The chemical problem at this site is how to cover a stretch of helices where aliphatic and aromatic side chains lie among charged and polar ones. Burying greasy surface generally pays, while burying a polar group without a partner costs. The target is an acyl-CoA dehydrogenase-like protein from Sphingomonadaceae, and the binder is an 83-residue minibinder with an N-terminal loop and two helices.

Target sequence: MMPDRYGHAAIGMARSFVSGYLEAAGRADLSHMVRAGEGDDFPEVRAAVEMLSVQADVLRRYEEALGQYADPGFWDEATPGGALALHDSGQMARNVLGGRPPFFHRD

Starting binder: MRRRSLREFFDDEEEYIEFLEGMMDRFFENTEALMEEFIELIEELSGGDSEVVREARRLMRDFMKDLRVDFMERLEEVFLSSR

Backbone model:
């Protein structure tokens, strides 16, 4: 189950995505039904929940990595651990895209 | 009971397939736009390091390609289950 940030809102995001696309595709009748929650158990809406959950997880990991890059200590050689930027070589981005914590070093 | 689906509200199977494909295309357009925002932030925070940006962009392209394959399989399952 996703963290609180995404867990209870995932179906709401899926309703908004699917209903928004249905509206754009000229099916306002179906858009209203989905927006009202009447299609929550439809496989199309369920697939949207899954897709948006993956997207949210990736975005969360990027937010974590960006927080480290924004830390002045990440770039500062004089601070203990502050030389991480000199040795990172893109490892933090690779860890995030691989589904690992930003500073994971397994080999 | 019968599995309920948006398929029931489309008279034409081709129209339903177009809906599924269009919805997936919209999802990836949105995701790609978000990824580009992250690349721009990485570029800004790294001080414009072109090698970091180039590698991040390459990894994101590879990830998006793999993700698209996975979701094509999932939408195919949705279509087959709708019959």
């Amino acid at each position: 189950m996703m963290p609180d940030r995404y867990g209870h809102a995932a179906i709401g995001m899926a309703r908004s995505f699917v209903s928004g696309y249905l509206e754009a595709a000229g099916r306002a009748d179906l858009s209203h039904m989905v927006r009202a929650g009447e299609g929550d158990d439809f496989p199309e809406v369920r697939a949207a929940v899954e897709m948006l959950s993956v997207q949210a997880d990736v975005l969360r990991r990027y937010e974590e990595a960006l927080g480290q890059y924004a830390d002045p200590g990440f770039w500062d050689e004089a601070t203990p651990g502050g030389a991480l930027a000199l040795h990172d070589s893109g490892q933090m981005a690779r860890n995030v895209l691989g589904g690992r914590p930003p500073f994971f070093h397994r080999d | 009971m019968r599995r309920r689906s948006l398929r029931e509200f489309f008279d034409d199977e081709e129209e339903y397939i177009e809906f599924l494909e269009g919805m997936m295309d919209r999802f990836f357009e949105n995701t790609e736009a978000l990824m580009e925002e992250f690349i721009e932030l990485i570029e800004e925070l790294s001080g414009g390091d072109s090698e970091v940006v180039r590698e991040a962009r390459r990894l994101m392209r590879d990830f998006m390609k793999d993700l698209r394959v996975d979701f094509m399989e999932r939408l195919e399952e949705v279509f087959l289950s709708s019959r």

All structures and effects on binding here are computed predictions, not measurements. Mutations are always in the binder, and each variant is built on and compared with the reference, the best design so far.

The mutation p.Phe10Trp is made, and the predicted outcome for binding is no real change. Both rings rest on target Leu30 from the binder's loop, so the larger indole finds no new partner. The starting design stays the reference.

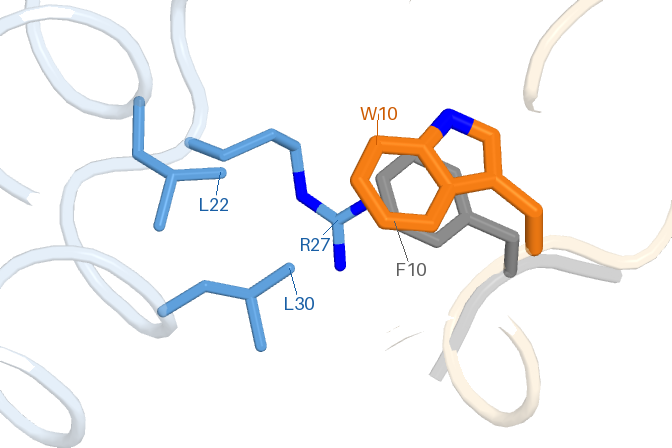
Binder p.Phe10Trp near target Leu22, Arg27 and Leu30, with the old side chain gray, the new one orange and target residues blue. The close-ups each come from a single predicted structure, whose polar contacts are dashed; only those that persist from model to model count as bonds in the text.

With p.Leu6Phe/p.Leu34Val/p.Leu41Ala, the prediction is level with the reference. Binder Phe6 keeps the leucine's contacts with target Phe42 and Glu44 and adds Val18, Leu22, Met33, Val34 and Val45. On helix 1, binder Val34 still touches target Leu59, but position 41 trades target Leu66 for Pro102. Losses elsewhere may cancel any benefit from the ring.

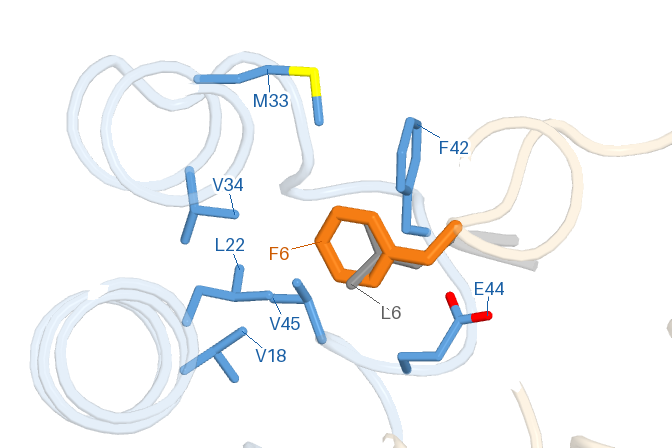
Binder p.Leu6Phe among target Val18, Leu22, Met33, Val34, Phe42, Glu44 and Val45.

For p.Tyr16Trp/p.Ala56Gly/p.Leu59Ala, predicted binding moves neither up nor down. Binder Trp16 retains the hydrogen bond to target Glu44 but not the packing. The two smaller helix 2 residues, at positions previously without steady contacts, come near target Leu97 to no net advantage.

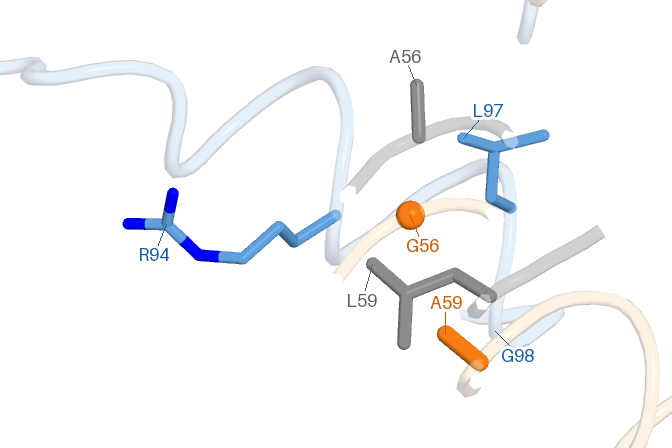
Binder p.Leu59Ala and p.Ala56Gly near target Arg94, Leu97 and Gly98.

Making p.Phe9Ile brings a predicted decline. Isoleucine still meets target Leu30 and Met33, but loses target Phe42 and the backbone hydrogen bond to target Arg27. A shorter, branched side chain probably seats the loop less well than the ring does.

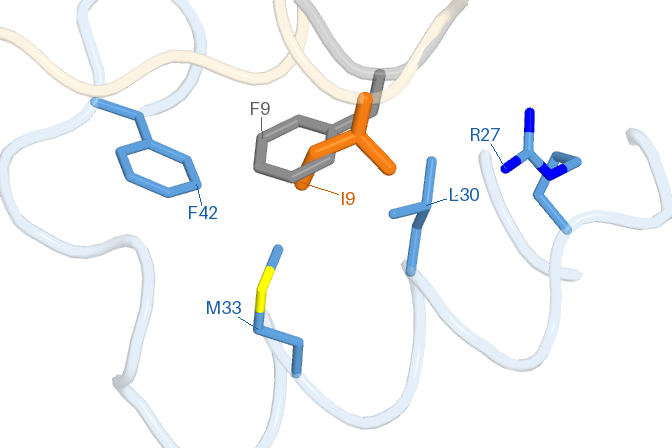
Binder p.Phe9Ile with target Arg27, Leu30, Met33 and Phe42.

The variant p.Leu6Arg/p.Phe38Met/p.Arg74Glu is a predicted regression from the reference. Binder Arg6 gives up target Phe42 and Glu44, backbone hydrogen bond included, for Pro43. Binder Glu74 turns a salt bridge with target Glu50 into a like-charge encounter. Either could hurt, whereas binder Met38 keeps the old ring's partners and adds target Glu63.

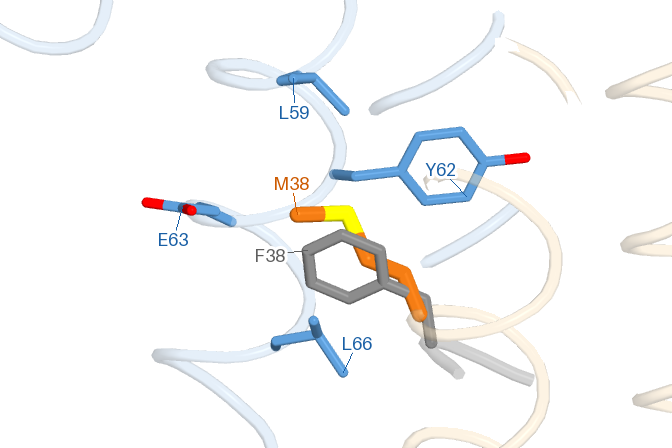
Binder p.Phe38Met with target Leu59, Tyr62, Glu63 and Leu66.

For p.Phe38Arg, the predicted direction is upward. The helix 1 phenylalanine lay against target Leu59, Tyr62 and Leu66. Arginine keeps only Tyr62 of these, but forms a salt bridge with target Glu63, while binder Ala56 and Leu59 also engage that tyrosine. A long side chain with a positive tip seems to suit a spot where an aromatic ring adjoins an acid. This variant becomes the reference.

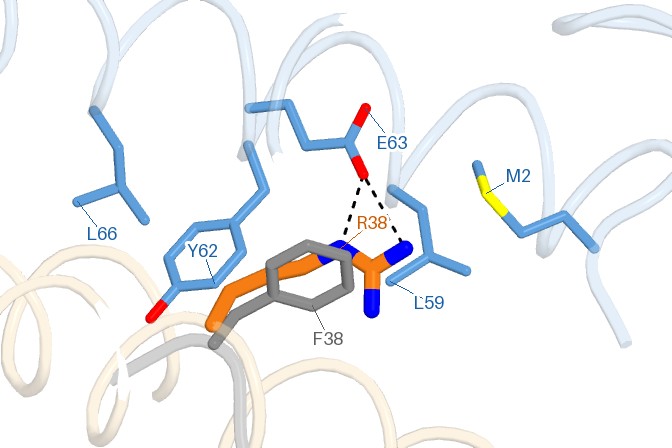
Binder p.Phe38Arg near target Leu59, Tyr62, Glu63 and Leu66, with the old binder laid onto the new pose.

Introducing p.Arg26Phe/p.Phe27Asp/p.Phe71Ala gives a predicted improvement. Binder Phe26 takes over the arginine's place on target Phe17 and Tyr21, plausibly a better match for two rings. Binder Asp27 keeps target Phe17 and Met51, drops Leu52 and hydrogen-bonds to Gln55, while binder Ala71 only grazes target Met51. The pose shifts too, so no single mutation can take the credit. All three join binder Arg38 in the new reference.

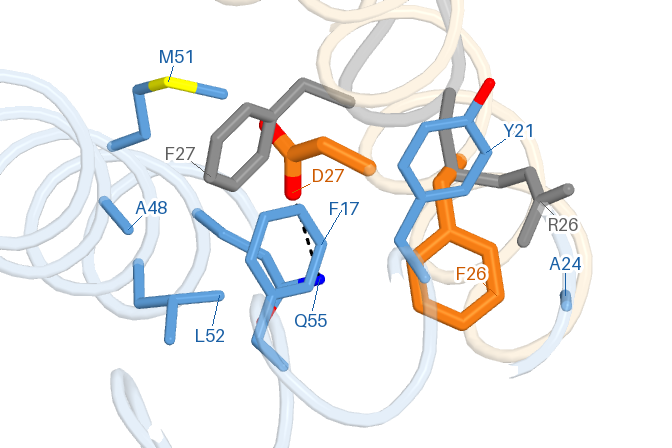
Binder p.Phe27Asp and p.Arg26Phe near target Phe17, Tyr21, Met51, Leu52 and Gln55.

With p.Glu51Arg, the model sees no difference from the reference. Neither side chain at this helix 2 position holds a target contact, which probably explains why reversing the charge is tolerated.

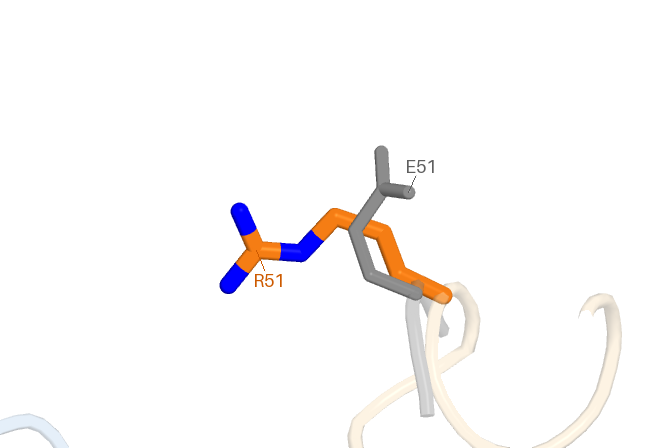
Binder p.Glu51Arg, with the old binder laid onto the new pose and no target residue near enough to draw.

For p.Asp70Phe, predicted binding goes down. The aspartate touches target Val54, and the ring adds Glu50 and Met51. However, binder Asp27 loses target Met51 and its hydrogen bond to Gln55, and binder Arg38 loses packing on target Glu63. The added bulk on helix 2 seems to unsettle helix 1.

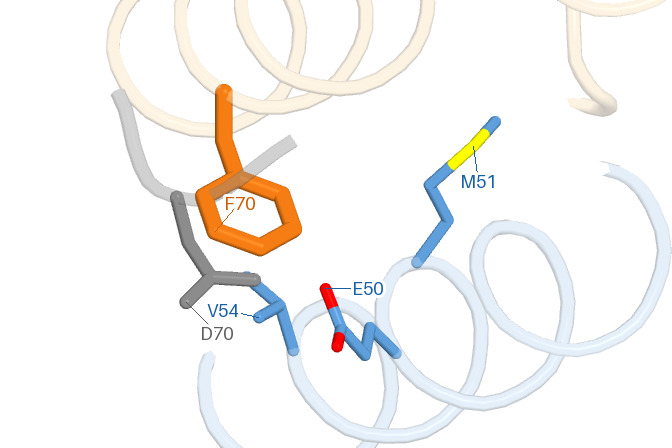
Binder p.Asp70Phe with target Glu50, Met51 and Val54.

The mutations p.Arg4Lys/p.Phe63Ala/p.Asp70Phe together produce a predicted decline. Binder Phe63 spanned target Val58, Arg61, Tyr62 and Ala65, whereas alanine hardly reaches Val58. Binder Lys4 only brushes target Phe42 and Pro43, and the pose moves. Since binder Phe70 is already unfavorable alone, the cost of the other two is unclear.

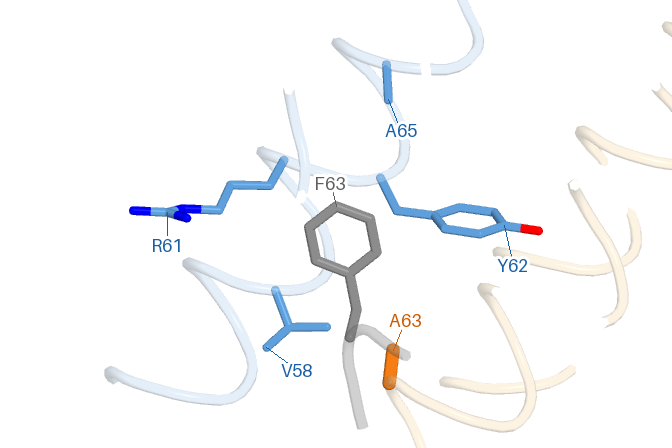
Binder p.Phe63Ala with target Val58, Arg61, Tyr62 and Ala65.

The variant p.Arg4Gln/p.Leu45Met/p.Val52Lys is predicted to match the reference. Binder Gln4 keeps target Phe42, while binder Met45 and Lys52, replacing residues with no steady partners, reach target Phe74 and Tyr69 respectively. These peripheral contacts apparently add little.

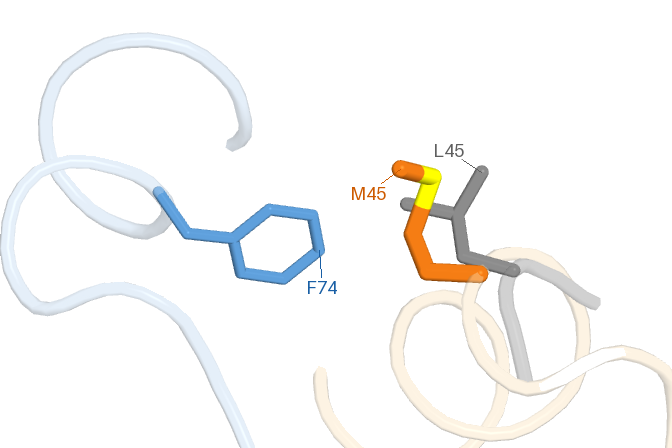
Binder p.Leu45Met near target Phe74, with the old binder laid onto the new pose.

For p.Met24Tyr/p.Asp27Leu/p.Leu34Arg, the predicted direction is downward. Binder Leu27 regains target Leu52 but cannot hydrogen-bond to target Gln55, which pairs with binder Arg34 instead. Position 24 remains marginal, brushing target Ala47 in place of Met51. The pose shifts and binder Thr31 and Met35 leave target Leu59, so the cause may be the overall rearrangement.

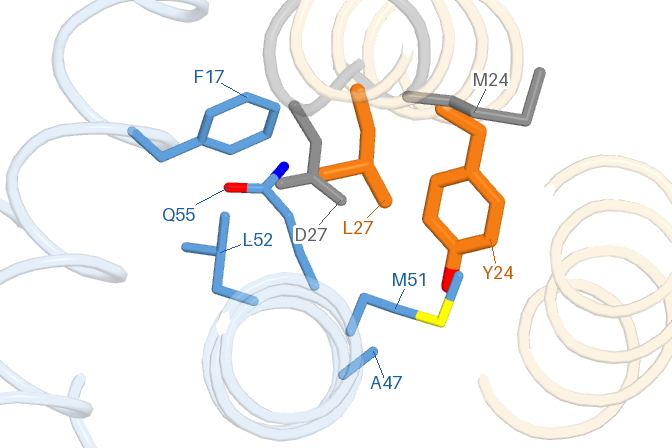
Binder p.Asp27Leu and p.Met24Tyr near target Phe17, Ala47, Met51, Leu52 and Gln55.

Making p.Ile42Phe leads to a predicted decline. The ring keeps target Leu66 and adds Tyr69, but binder Thr31, Phe63 and Leu67 lose target Leu59, Ala65 and Gln55 respectively. Extra bulk toward this end of helix 1 may trade central packing for contacts at the edge.

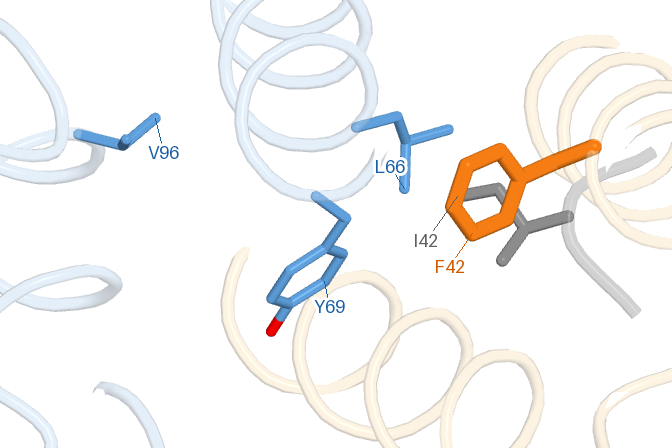
Binder p.Ile42Phe with target Leu66, Tyr69 and Val96.

One position earlier, p.Leu41Phe is predicted to tie with the reference. In this pose neither leucine nor phenylalanine steadily touches the target, so the ring has little to offer.

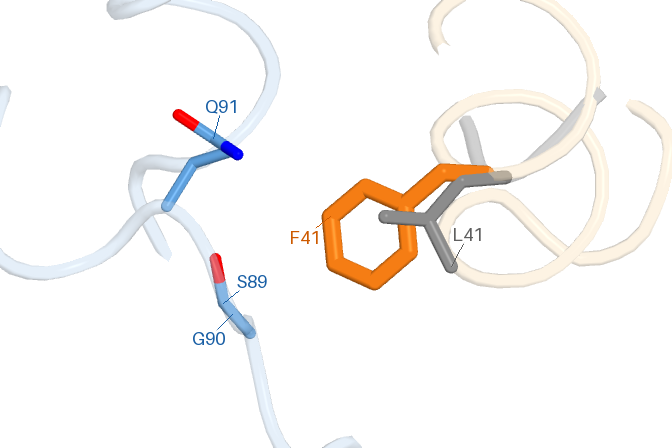
Binder p.Leu41Phe near target Ser89, Gly90 and Gln91, with the old binder laid onto the new pose.

With p.Arg4Lys/p.Met35Phe/p.Glu55Ala, predicted binding falls. Binder Phe35 meets the same target Leu59 and Tyr62 as the methionine, and binder Lys4 again loosens the contact with target Phe42. Binder Ala55 forfeits the glutamate's hydrogen bond and packing with target Tyr69, a plausible cause that is not tested alone.

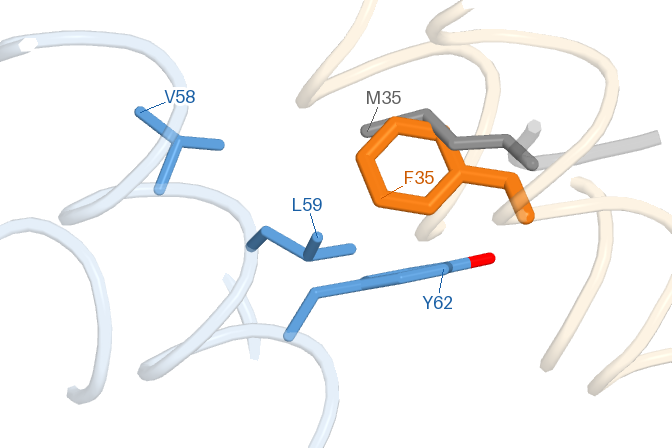
Binder p.Met35Phe with target Val58, Leu59 and Tyr62.

The swap p.Leu67Ile results in a predicted decline. Leucine lies against target Val54 and Gln55, but its isomer meets Val58 instead, and binder Phe63 loses target Ala65. With size and hydrophobicity nearly unchanged, branching next to the backbone is the likely problem.

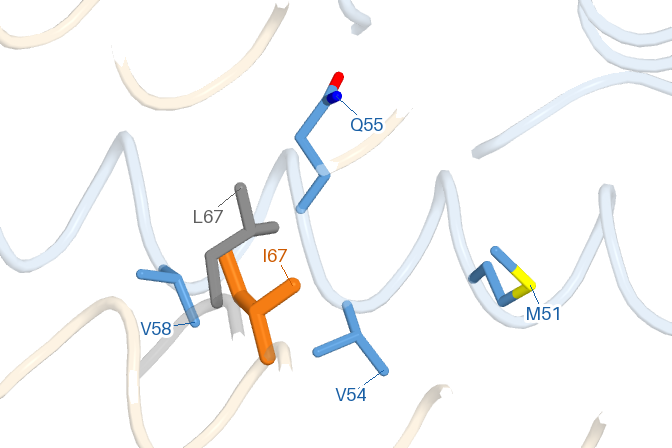
Binder p.Leu67Ile with target Met51, Val54, Gln55 and Val58.

The variant p.Phe10Val/p.Leu45Met/p.Phe63Lys is predicted to fall far below the reference. Binder Val10 loses target Leu30 and only grazes Arg27. Binder Lys63 keeps just target Val58 of the ring's partners and brings a positive charge near target Arg61. Binder Met45 gains target Leu66, Tyr69 and Ala70. Because that methionine is tolerated in an earlier variant, the two lost rings are the likelier culprits.

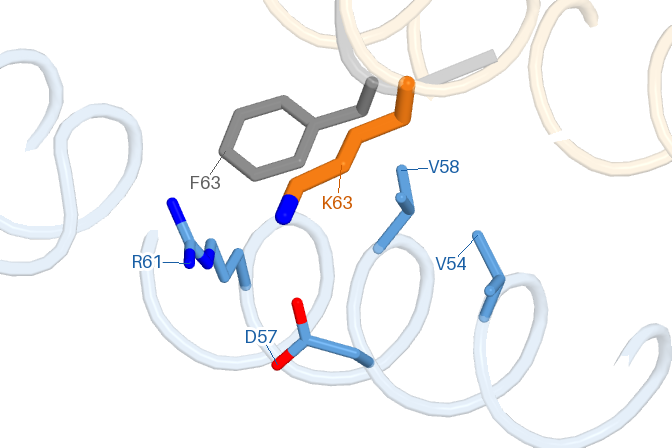
Binder p.Phe63Lys near target Val54, Asp57, Val58 and Arg61, with the old binder laid onto the new pose.

The best design overall carries p.Arg26Phe/p.Phe27Asp/p.Phe38Arg/p.Phe71Ala. It is predicted to bind far better than the starting design, with a confidently modelled interface.

Final binder: MRRRSLREFFDDEEEYIEFLEGMMDFDFENTEALMEERIELIEELSGGDSEVVREARRLMRDFMKDLRVDAMERLEEVFLSSR

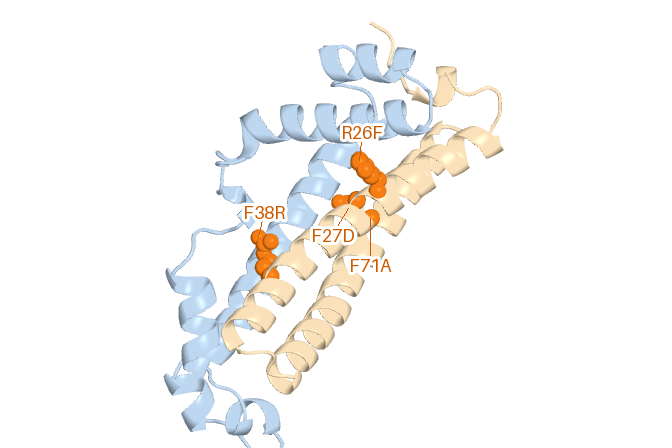
The final complex, with the target pale blue, the binder pale orange and side chains that differ from the start as orange spheres.

For this target, the predictions favor hydrophobic packing with well-placed polar partners. In the binder's loop, that means Phe9 against target Leu30 and Met33, an aromatic residue at 10, and leucine or phenylalanine at 6, its backbone bonded to target Glu44. On helix 1, they most clearly favor binder Arg38 opposite target Glu63. As a set with Ala71, they also favor binder Phe26 on target Phe17 and Tyr21 and binder Asp27 beside target Gln55.

On helix 2, they favor binder Leu67 against target Val54 and Gln55. Evidence from combined mutations also supports keeping binder Phe63 across target Val58 and Tyr62, binder Glu55 at target Tyr69, and binder Arg74 near target Glu50.

The predictions argue against phenylalanine at binder positions 42 and 70, isoleucine at 9 and 67 and, less certainly, like charges facing target Glu50 or Arg61. An added contact seems worthwhile only if the existing ones survive it.